Reshaping a minibinder against a deazaflavin-dependent oxidoreductase

A protein surface that mixes oily side chains with charged ones poses a chemical problem: a binder must displace water from the first kind without stranding the second. The target here, a nitroreductase family deazaflavin-dependent oxidoreductase from Chloroflexota, presents such a site, built mostly from helices.

Target sequence: MEQKQPSPPRGLSKLFFRLPIWLYRLGLGGILGGRFLLINHIGRKSGQPRQAVVEVVRHDEASGTYIVCSGFGEEAQWFQNLMHTPDVTIQVGRRSLAVHAERLPAVAGGDEMVDYARRHPKSAAELAKFMGFTVDGSDADYRAVGETLPFVAFHSRG

The starting binder has 64 residues and three helices: FDLYKEFKKEFKKLLEYLKKEGVVSEKDVKYALKKFERKYKKFVKEKGGKNPNAFEKFLADLRQ

Here is the predicted structure of the unmutated complex.
């Protein structure tokens, strides 16, 4: 696995990532089911509420925990904000959940990325490419990707 | 420049992408576009249709 410096979204790509928030604001979150969630995060300097939509990497049915990945890496504002203020709400489909955000250890992130790539090989390849990784499709390469990217577990507070 | 047209165009692109990825169905795409149109139409009716910045105000209203 090789990694080039991650690229932040710009232009059309940035607009694409911001538009899913409007699905939730229009009351359309239900069509996304459990595939995505909305994070209500708090600006670490401003104290202002902010929103981001991310893909669900895995939902642990037994614990109710949702796992997501920062595809933009540690520079993502929602990730940094969550590390500062981890007790937030998320919305999954039509449900609002009070959660605690925990950053997973790198080894666990590697495991999650391997599992995600097995379940969604096209999406995993697109994520790796978007972040500037060159992967050969093997578990070893996806594990290396996952050990590099921040993974967050949203644990129910409820 | 027409903010409504640009937003609708990009919103439709998002929905078509989600359909291509298997996240939503064609029915979901049609439903989402209809709901968007209906919510905006209702907003315009309730706030008076003569406001030149109606769509910007609609988006601001949704953020609350």
């Amino acid at each position: 696995m090789e990694q080039k410096q991650p690229s932040p979204p710009r232009g059309l790509s940035k607009l694409f990532f911001r538009l899913p928030i409007w699905l939730y604001r229009l009351g359309l979150g239900g069509i996304l089911g459990g595939r995505f969630l909305l994070i209500n995060h708090i600006g670490r300097k401003s104290g202002q509420p902010r929103q981001a939509v991310v893909e669900v990497v895995r939902h642990d049915e037994a614990s109710g925990t949702y796992i997501v990945c920062s595809g933009f890496g540690e520079e993502a504002q929602w990730f940094q904000n969550l590390m500062h203020t981890p007790d937030v709400t998320i919305q999954v489909g039509r449900r609002s959940l009070a959660v605690h955000a925990e950053r997973l250890p790198a080894v666990a992130g590697g495991d999650e990325m391997v599992d995600y790539a097995r379940r969604h090989p096209k999406s995993a390849a697109e994520l790796a490419k978007f972040m500037g990784f060159t992967v050969d499709g093997s578990d070893a390469d996806y594990r290396a990707v996952g050990e590099t990217l921040p993974f967050v577990a949203f644990h129910s507070r409820g | 420049f027409d903010l409504y047209k640009e937003f609708k165009k990009e919103f439709k692109k998002l929905l078509e992408y989600l359909k291509k990825e298997g996240v939503v169905s064609e029915k979901d795409v049609k439903y989402a576009l209809k709901k968007f149109e209906r919510k905006y139409k209702k907003f315009v009716k309730e706030k008076g249709g003569k406001n030149p910045n109606a769509f910007e105000k609609f988006l601001a209203d949704l953020r609350q």

Every structure and outcome below is computed, and none comes from a binding measurement. Each candidate is made from the working design, the best so far, and compared with it.

1. The first candidate changes E to Q at position 10 in helix 1, where glutamate only grazes target L19. The predicted verdict is essentially unchanged binding. Glutamine sits more closely against target L19, but that apparently counts for little, and the mutation is not kept.

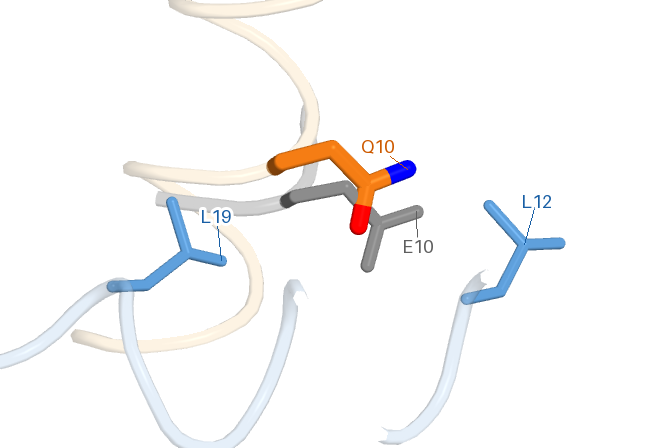
E10Q near target L12 and L19, with the old side chain gray, the new one orange and target residues blue. These views use one predicted model apiece and draw its polar contacts as dashes; the text counts only contacts that most of the models share.

2. Two mutations alter helix 3: L to T at position 59 and L to F at position 62. Both leucines touch target W22, and position 62 also meets target R25 and L26. With the pair in place, modelled binding is far weaker. Both new residues reach target W22, but the phenylalanine misses target L26, and binder K35 loses its hydrogen bond to the target G27 backbone. Either mutation could be disturbing the fit.

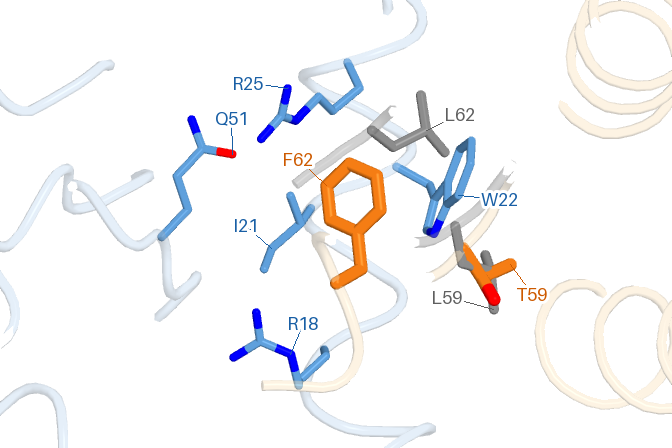
L59T and L62F near target R18, I21, W22, R25 and Q51, with the old binder laid onto the new pose.

3. Next come A to F at position 32, which rests on target L28, and L to Y at position 62, which meets target W22, R25 and L26. What they produce is much weaker predicted binding. No reliable bound arrangement emerges, so crowding by the larger rings is only a guess.

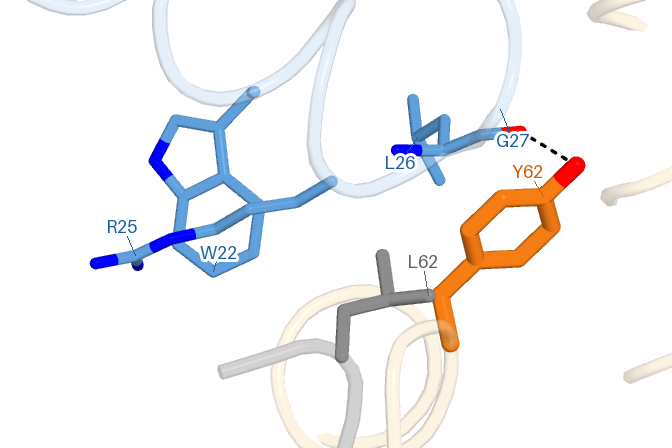
L62Y near target W22, R25, L26 and G27.

4. This candidate changes F to V at position 36 in helix 2, replacing a ring that lies against target L26. It is predicted to associate far less readily than the working design. Valine still touches target L26, but binder L14 loses target L23 and the binder K35 hydrogen bond disappears. A short, beta-branched side chain may support this helix poorly.

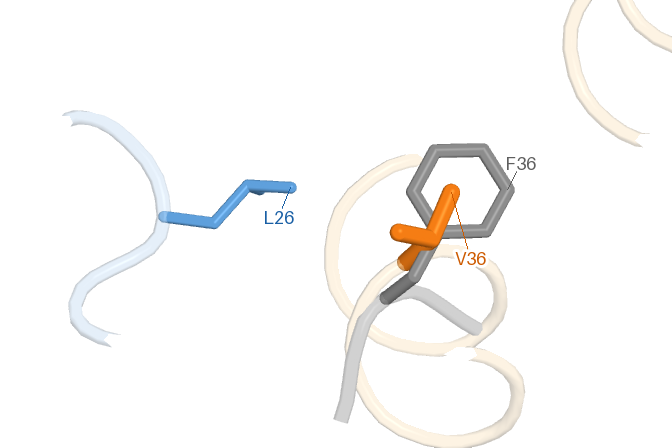
F36V beside target L26.

5. Here E to P at position 10 joins L to M at position 14. The glutamate skims target L19, while the leucine nestles among target L19, P20 and L23. When both are applied, binding is expected to weaken. Methionine keeps those partners and adds target F16, yet binder F11, A32 and K35 each lose a contact. Proline makes only glancing contact and may distort helix 1, though its effect is not isolated.

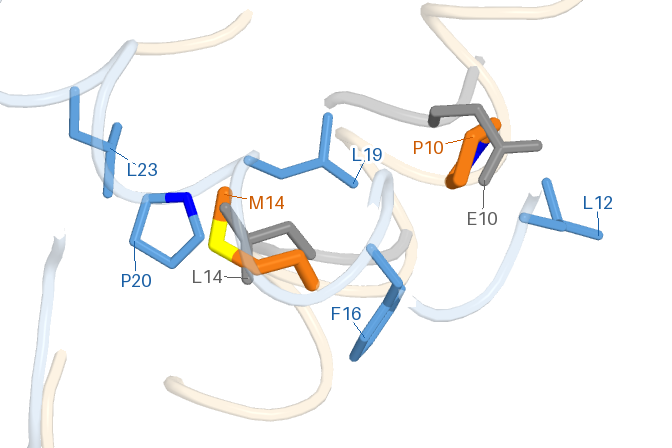
E10P and L14M near target L12, F16, L19, P20 and L23.

6. The mutation E to R at position 21 reverses a charge in helix 1. The glutamate forms a salt bridge with target K122 but lies near the like charge of target E126. Here is what the reversal does: it raises predicted affinity. Arginine pairs with target E55 and E126, and binder L18 gains target L32. Pairing with these acids probably outweighs the lost bridge and the nearby positive charge of target R35. This becomes the working design.

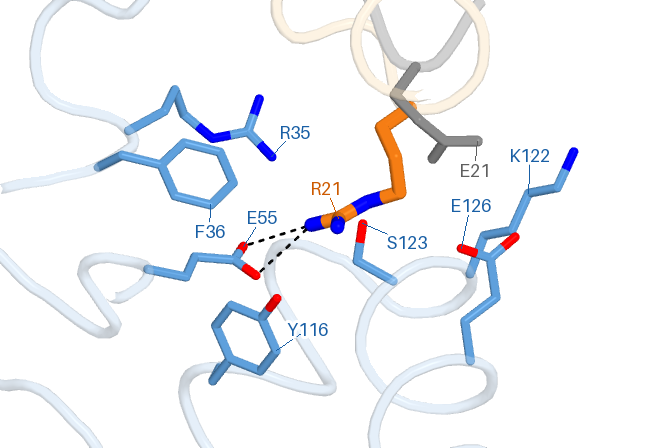
E21R among target R35, F36, E55, Y116, K122, S123 and E126.

7. The change of E to Q at position 10 returns, with the glutamate now resting on target F16. The computed verdict is about the same binding. Glutamine merely brushes target F16 and L19, suggesting again that this charge matters little. The working design keeps glutamate.

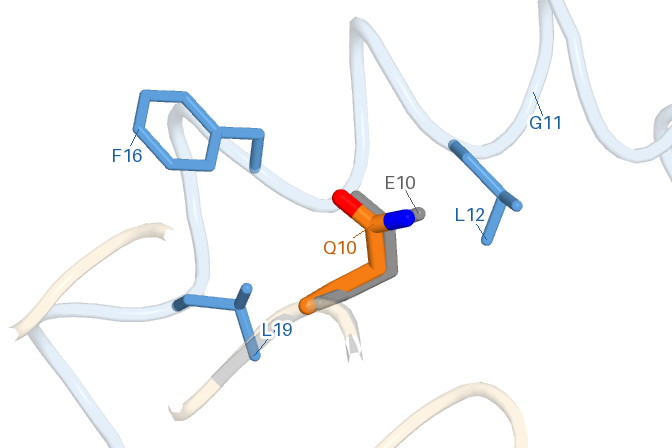
E10Q near target G11, L12, F16 and L19.

8. In the loop after helix 1, V to I at position 24 enlarges a residue touching target I31. With isoleucine in place, predicted binding roughly matches the working design. The extra carbon finds no new partner, which may explain the result, and valine stays.

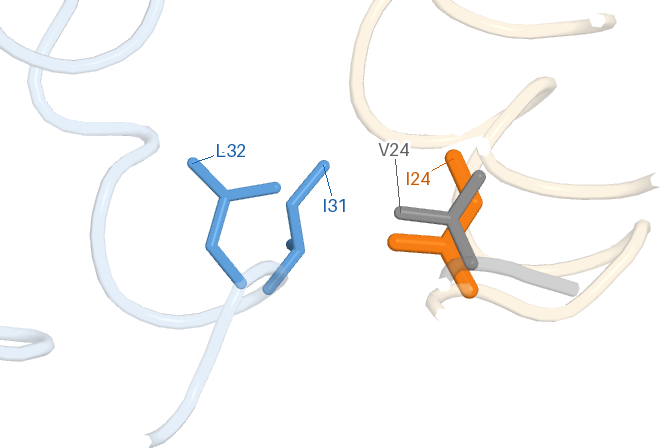
V24I beside target I31 and L32.

9. This candidate combines F to L at position 7 with L to M at position 14. The ring covers target L19 and W22, and the original leucine meets target L19, P20 and L23. The pair produces far weaker modelled binding. Position 7 trades both partners for target L15, methionine adds target F16, and binder F11, L18 and A32 each lose a contact. Removing the ring is a plausible cause, but methionine has now appeared in two weaker candidates.

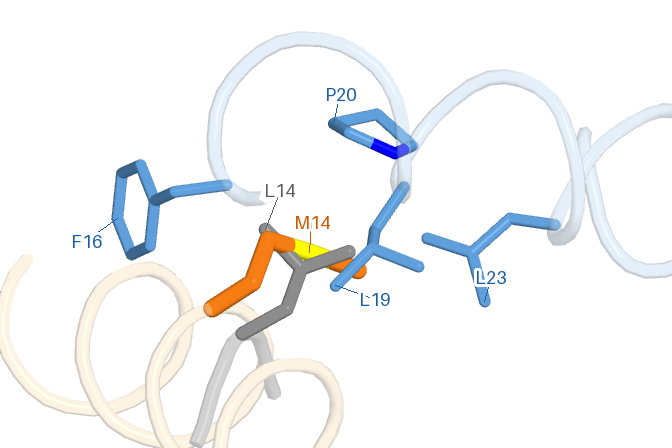
L14M near target F16, L19, P20 and L23.

10. Helix 2 receives A to P at position 32 and K to R at position 39, where the old residues touch target L28 and L26 respectively. The candidate is expected to associate much less readily. Both contacts survive and proline adds target L23, but binder L14 loses that same residue and the binder K35 hydrogen bond breaks. Proline lacks a backbone NH and may bend the helix, although arginine could also contribute.

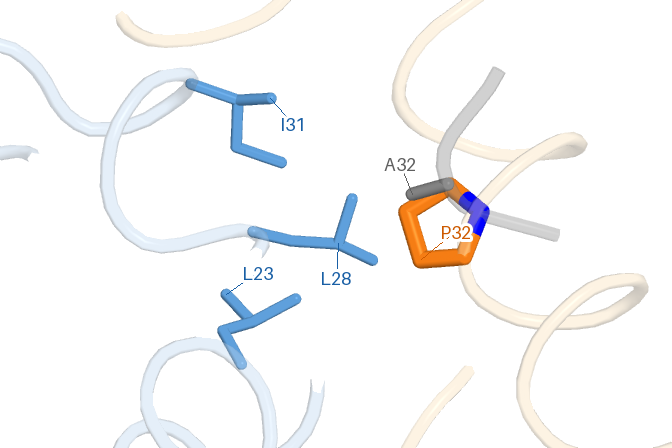
A32P near target L23, L28 and I31.

11. Changing F to Y at position 11 adds a hydroxyl to a ring lying among target L19, L23 and L26. With this applied, the predicted hold on the target weakens. Tyrosine keeps target L23 and L26 but loses L19. Its hydroxyl probably fits badly among leucine side chains, which offer no hydrogen bond partner.

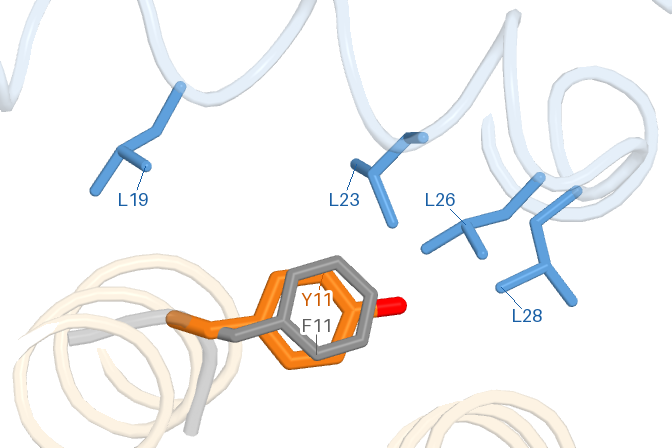
F11Y among target L19, L23, L26 and L28.

12. Next are D to L at position 28, which contacts target I31, and K to W at position 39, which contacts target L26. Together they sharply lower computed affinity. Leucine hardly reaches target I31, tryptophan spans target W22 and L26, and the binder shifts, costing its F11, L14 and Y31 a contact each. The added bulk may displace packing that already fits.

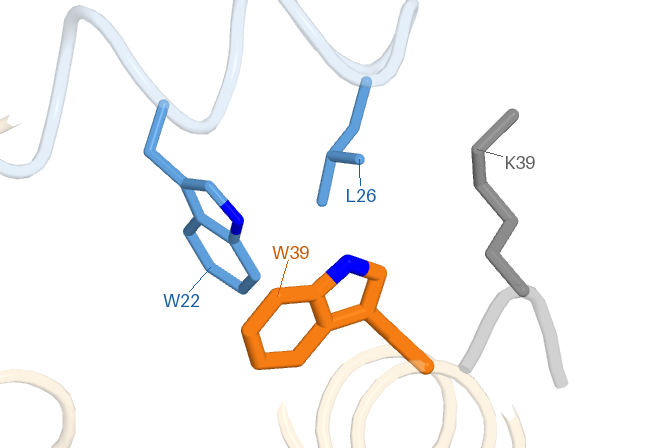
K39W beside target W22 and L26.

13. This candidate has L to Q at position 3 and F to N at position 11. The leucine grazes target L15, while the ring contacts target L19, L23 and L26. The predicted verdict is greatly reduced binding, with no dependable placement on the target. A small polar residue facing those leucines is the likelier cause, though the two mutations are not separated.

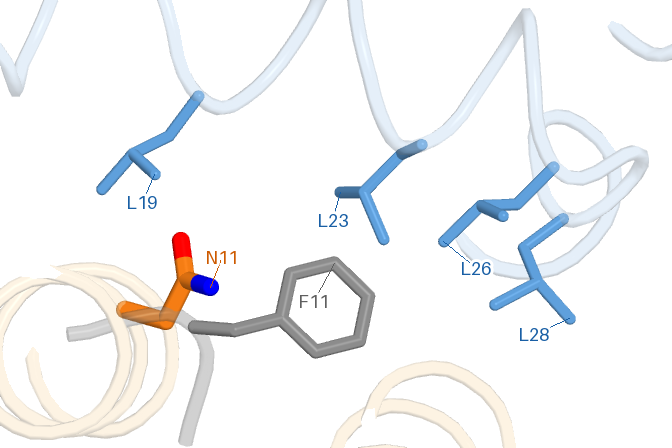
F11N among target L19, L23, L26 and L28.

14. Now L to W at position 3, which skims target L15, accompanies F to I at position 7, which covers target L19 and W22. With both in place, modelled binding is much weaker. Neither new residue holds a steady target contact, and binder L14, A32 and K35 each lose one. A ring at position 3 apparently cannot stand in for one at position 7.

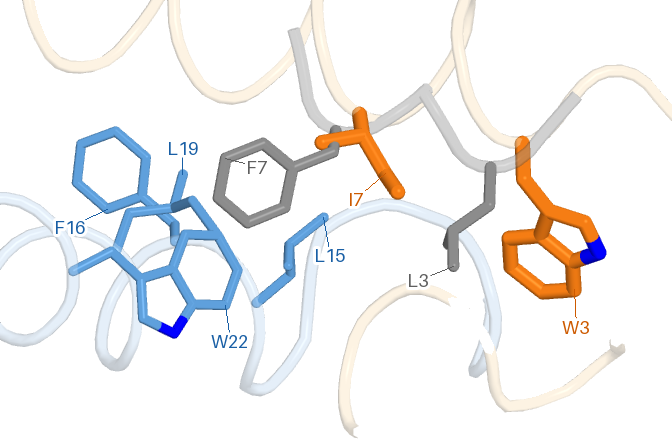
L3W and F7I near target L15, F16, L19 and W22.

15. The mutations are L to R at position 18 and V to I at position 23. Both old residues lie against target L32 and F36, and the valine also meets target R35. The result is far weaker predicted binding, without a trustworthy bound structure. Burying arginine's charge in an oily patch could explain it, as could crowding by isoleucine.

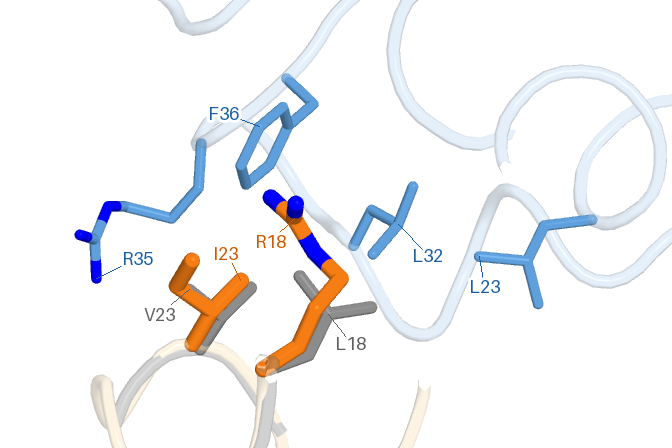
L18R and V23I near target L23, L32, R35 and F36, with the candidate laid onto the earlier design's pose.

16. Changing F to L at position 36 again replaces the ring beside target L26. This candidate is predicted to associate about as readily as the working design and is not kept. Leucine retains that contact, though binder L18 loses target L32. Compared with valine, it suggests that reach or helix compatibility matters more here than aromaticity.

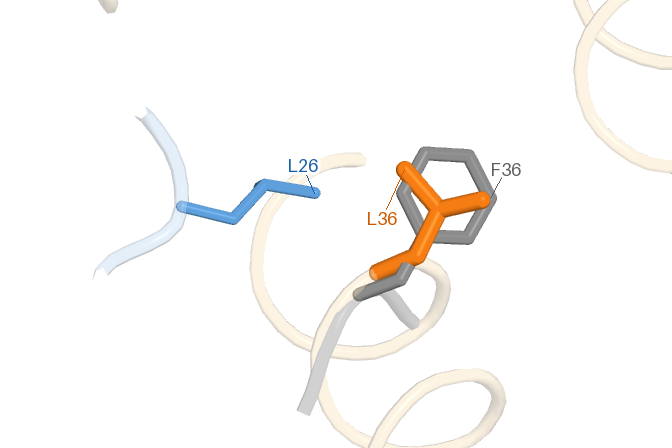
F36L beside target L26.

17. Here K to H at position 35 comes with N to G at position 51. The lysine hydrogen bonds to the target G27 backbone, touches target L28 and sits near positively charged target R94. The asparagine, in a loop, has no steady target contact. When both are applied, binding is expected to strengthen. Histidine hydrogen bonds to the target L26 backbone and lies against target L26 and L28, while binder R63 gains target W22. Closer packing and less repulsion may be responsible, but glycine could help the loop without any steady target contact. Both mutations enter the working design.

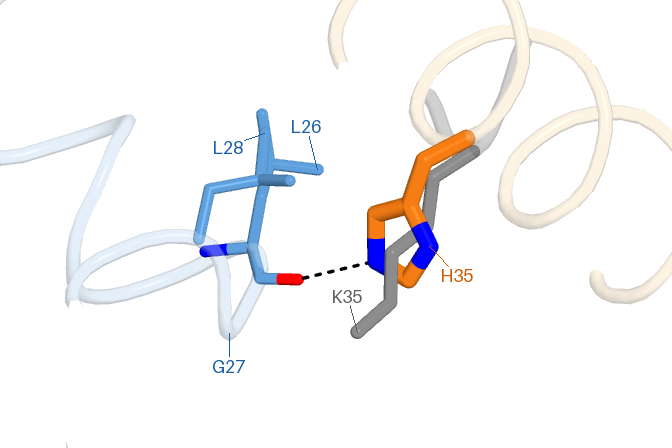
K35H near target L26, G27 and L28.

18. This candidate pairs L to Q at position 14, which meets target L19, P20 and L23, with K to I at position 39, beside target L26. The pair greatly lowers predicted affinity, and no convincing complex forms in the model. A polar amide may be costly in that oily patch, and beta-branched isoleucine may suit helix 2 poorly.

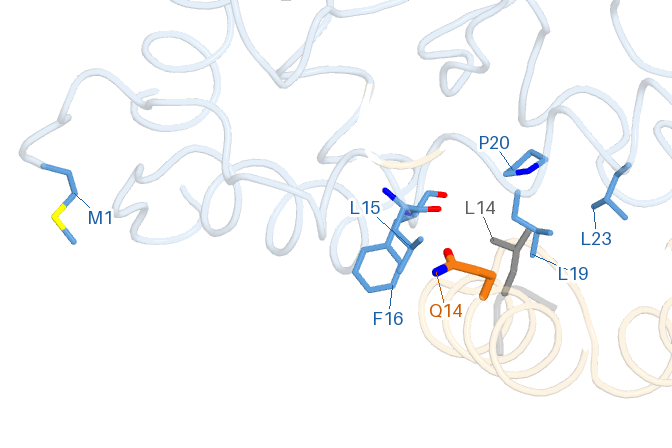
L14Q near target M1, L15, F16, L19, P20 and L23.

The best design overall is candidate 17, carrying E to R at position 21, K to H at position 35 and N to G at position 51. It is predicted to bind far better than the start, with a confidently modelled interface.

Final sequence: FDLYKEFKKEFKKLLEYLKKRGVVSEKDVKYALKHFERKYKKFVKEKGGKGPNAFEKFLADLRQ

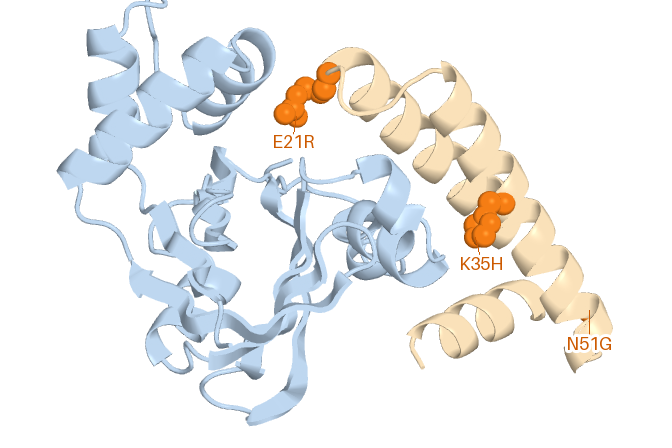
The final complex, with the target pale blue, the binder pale orange and side chains that differ from the start as orange spheres.

The predictions favor a closely fitted hydrophobic face against target L19, W22, L23, L26 and L28. On the binder, that means phenylalanine at positions 7 and 11, leucine at 14, 59 and 62, alanine at 32, and phenylalanine or leucine at 36. Binder L18 and V23 extend this face over target L32 and F36. Most of these preferences come from paired mutations, so only those at 11 and 36 are individually supported.

Around that face, the predictions favor arginine at 21, which in the final model pairs with target E55 and hydrogen bonds to target S123. They also favor histidine at 35 against the target backbone, together with glycine at 51. Positions 10 and 24 tolerate conservative changes. The mutations to avoid appear to be polar groups within the oily face, proline inside helices, valine at 36 and larger rings where packing is already close.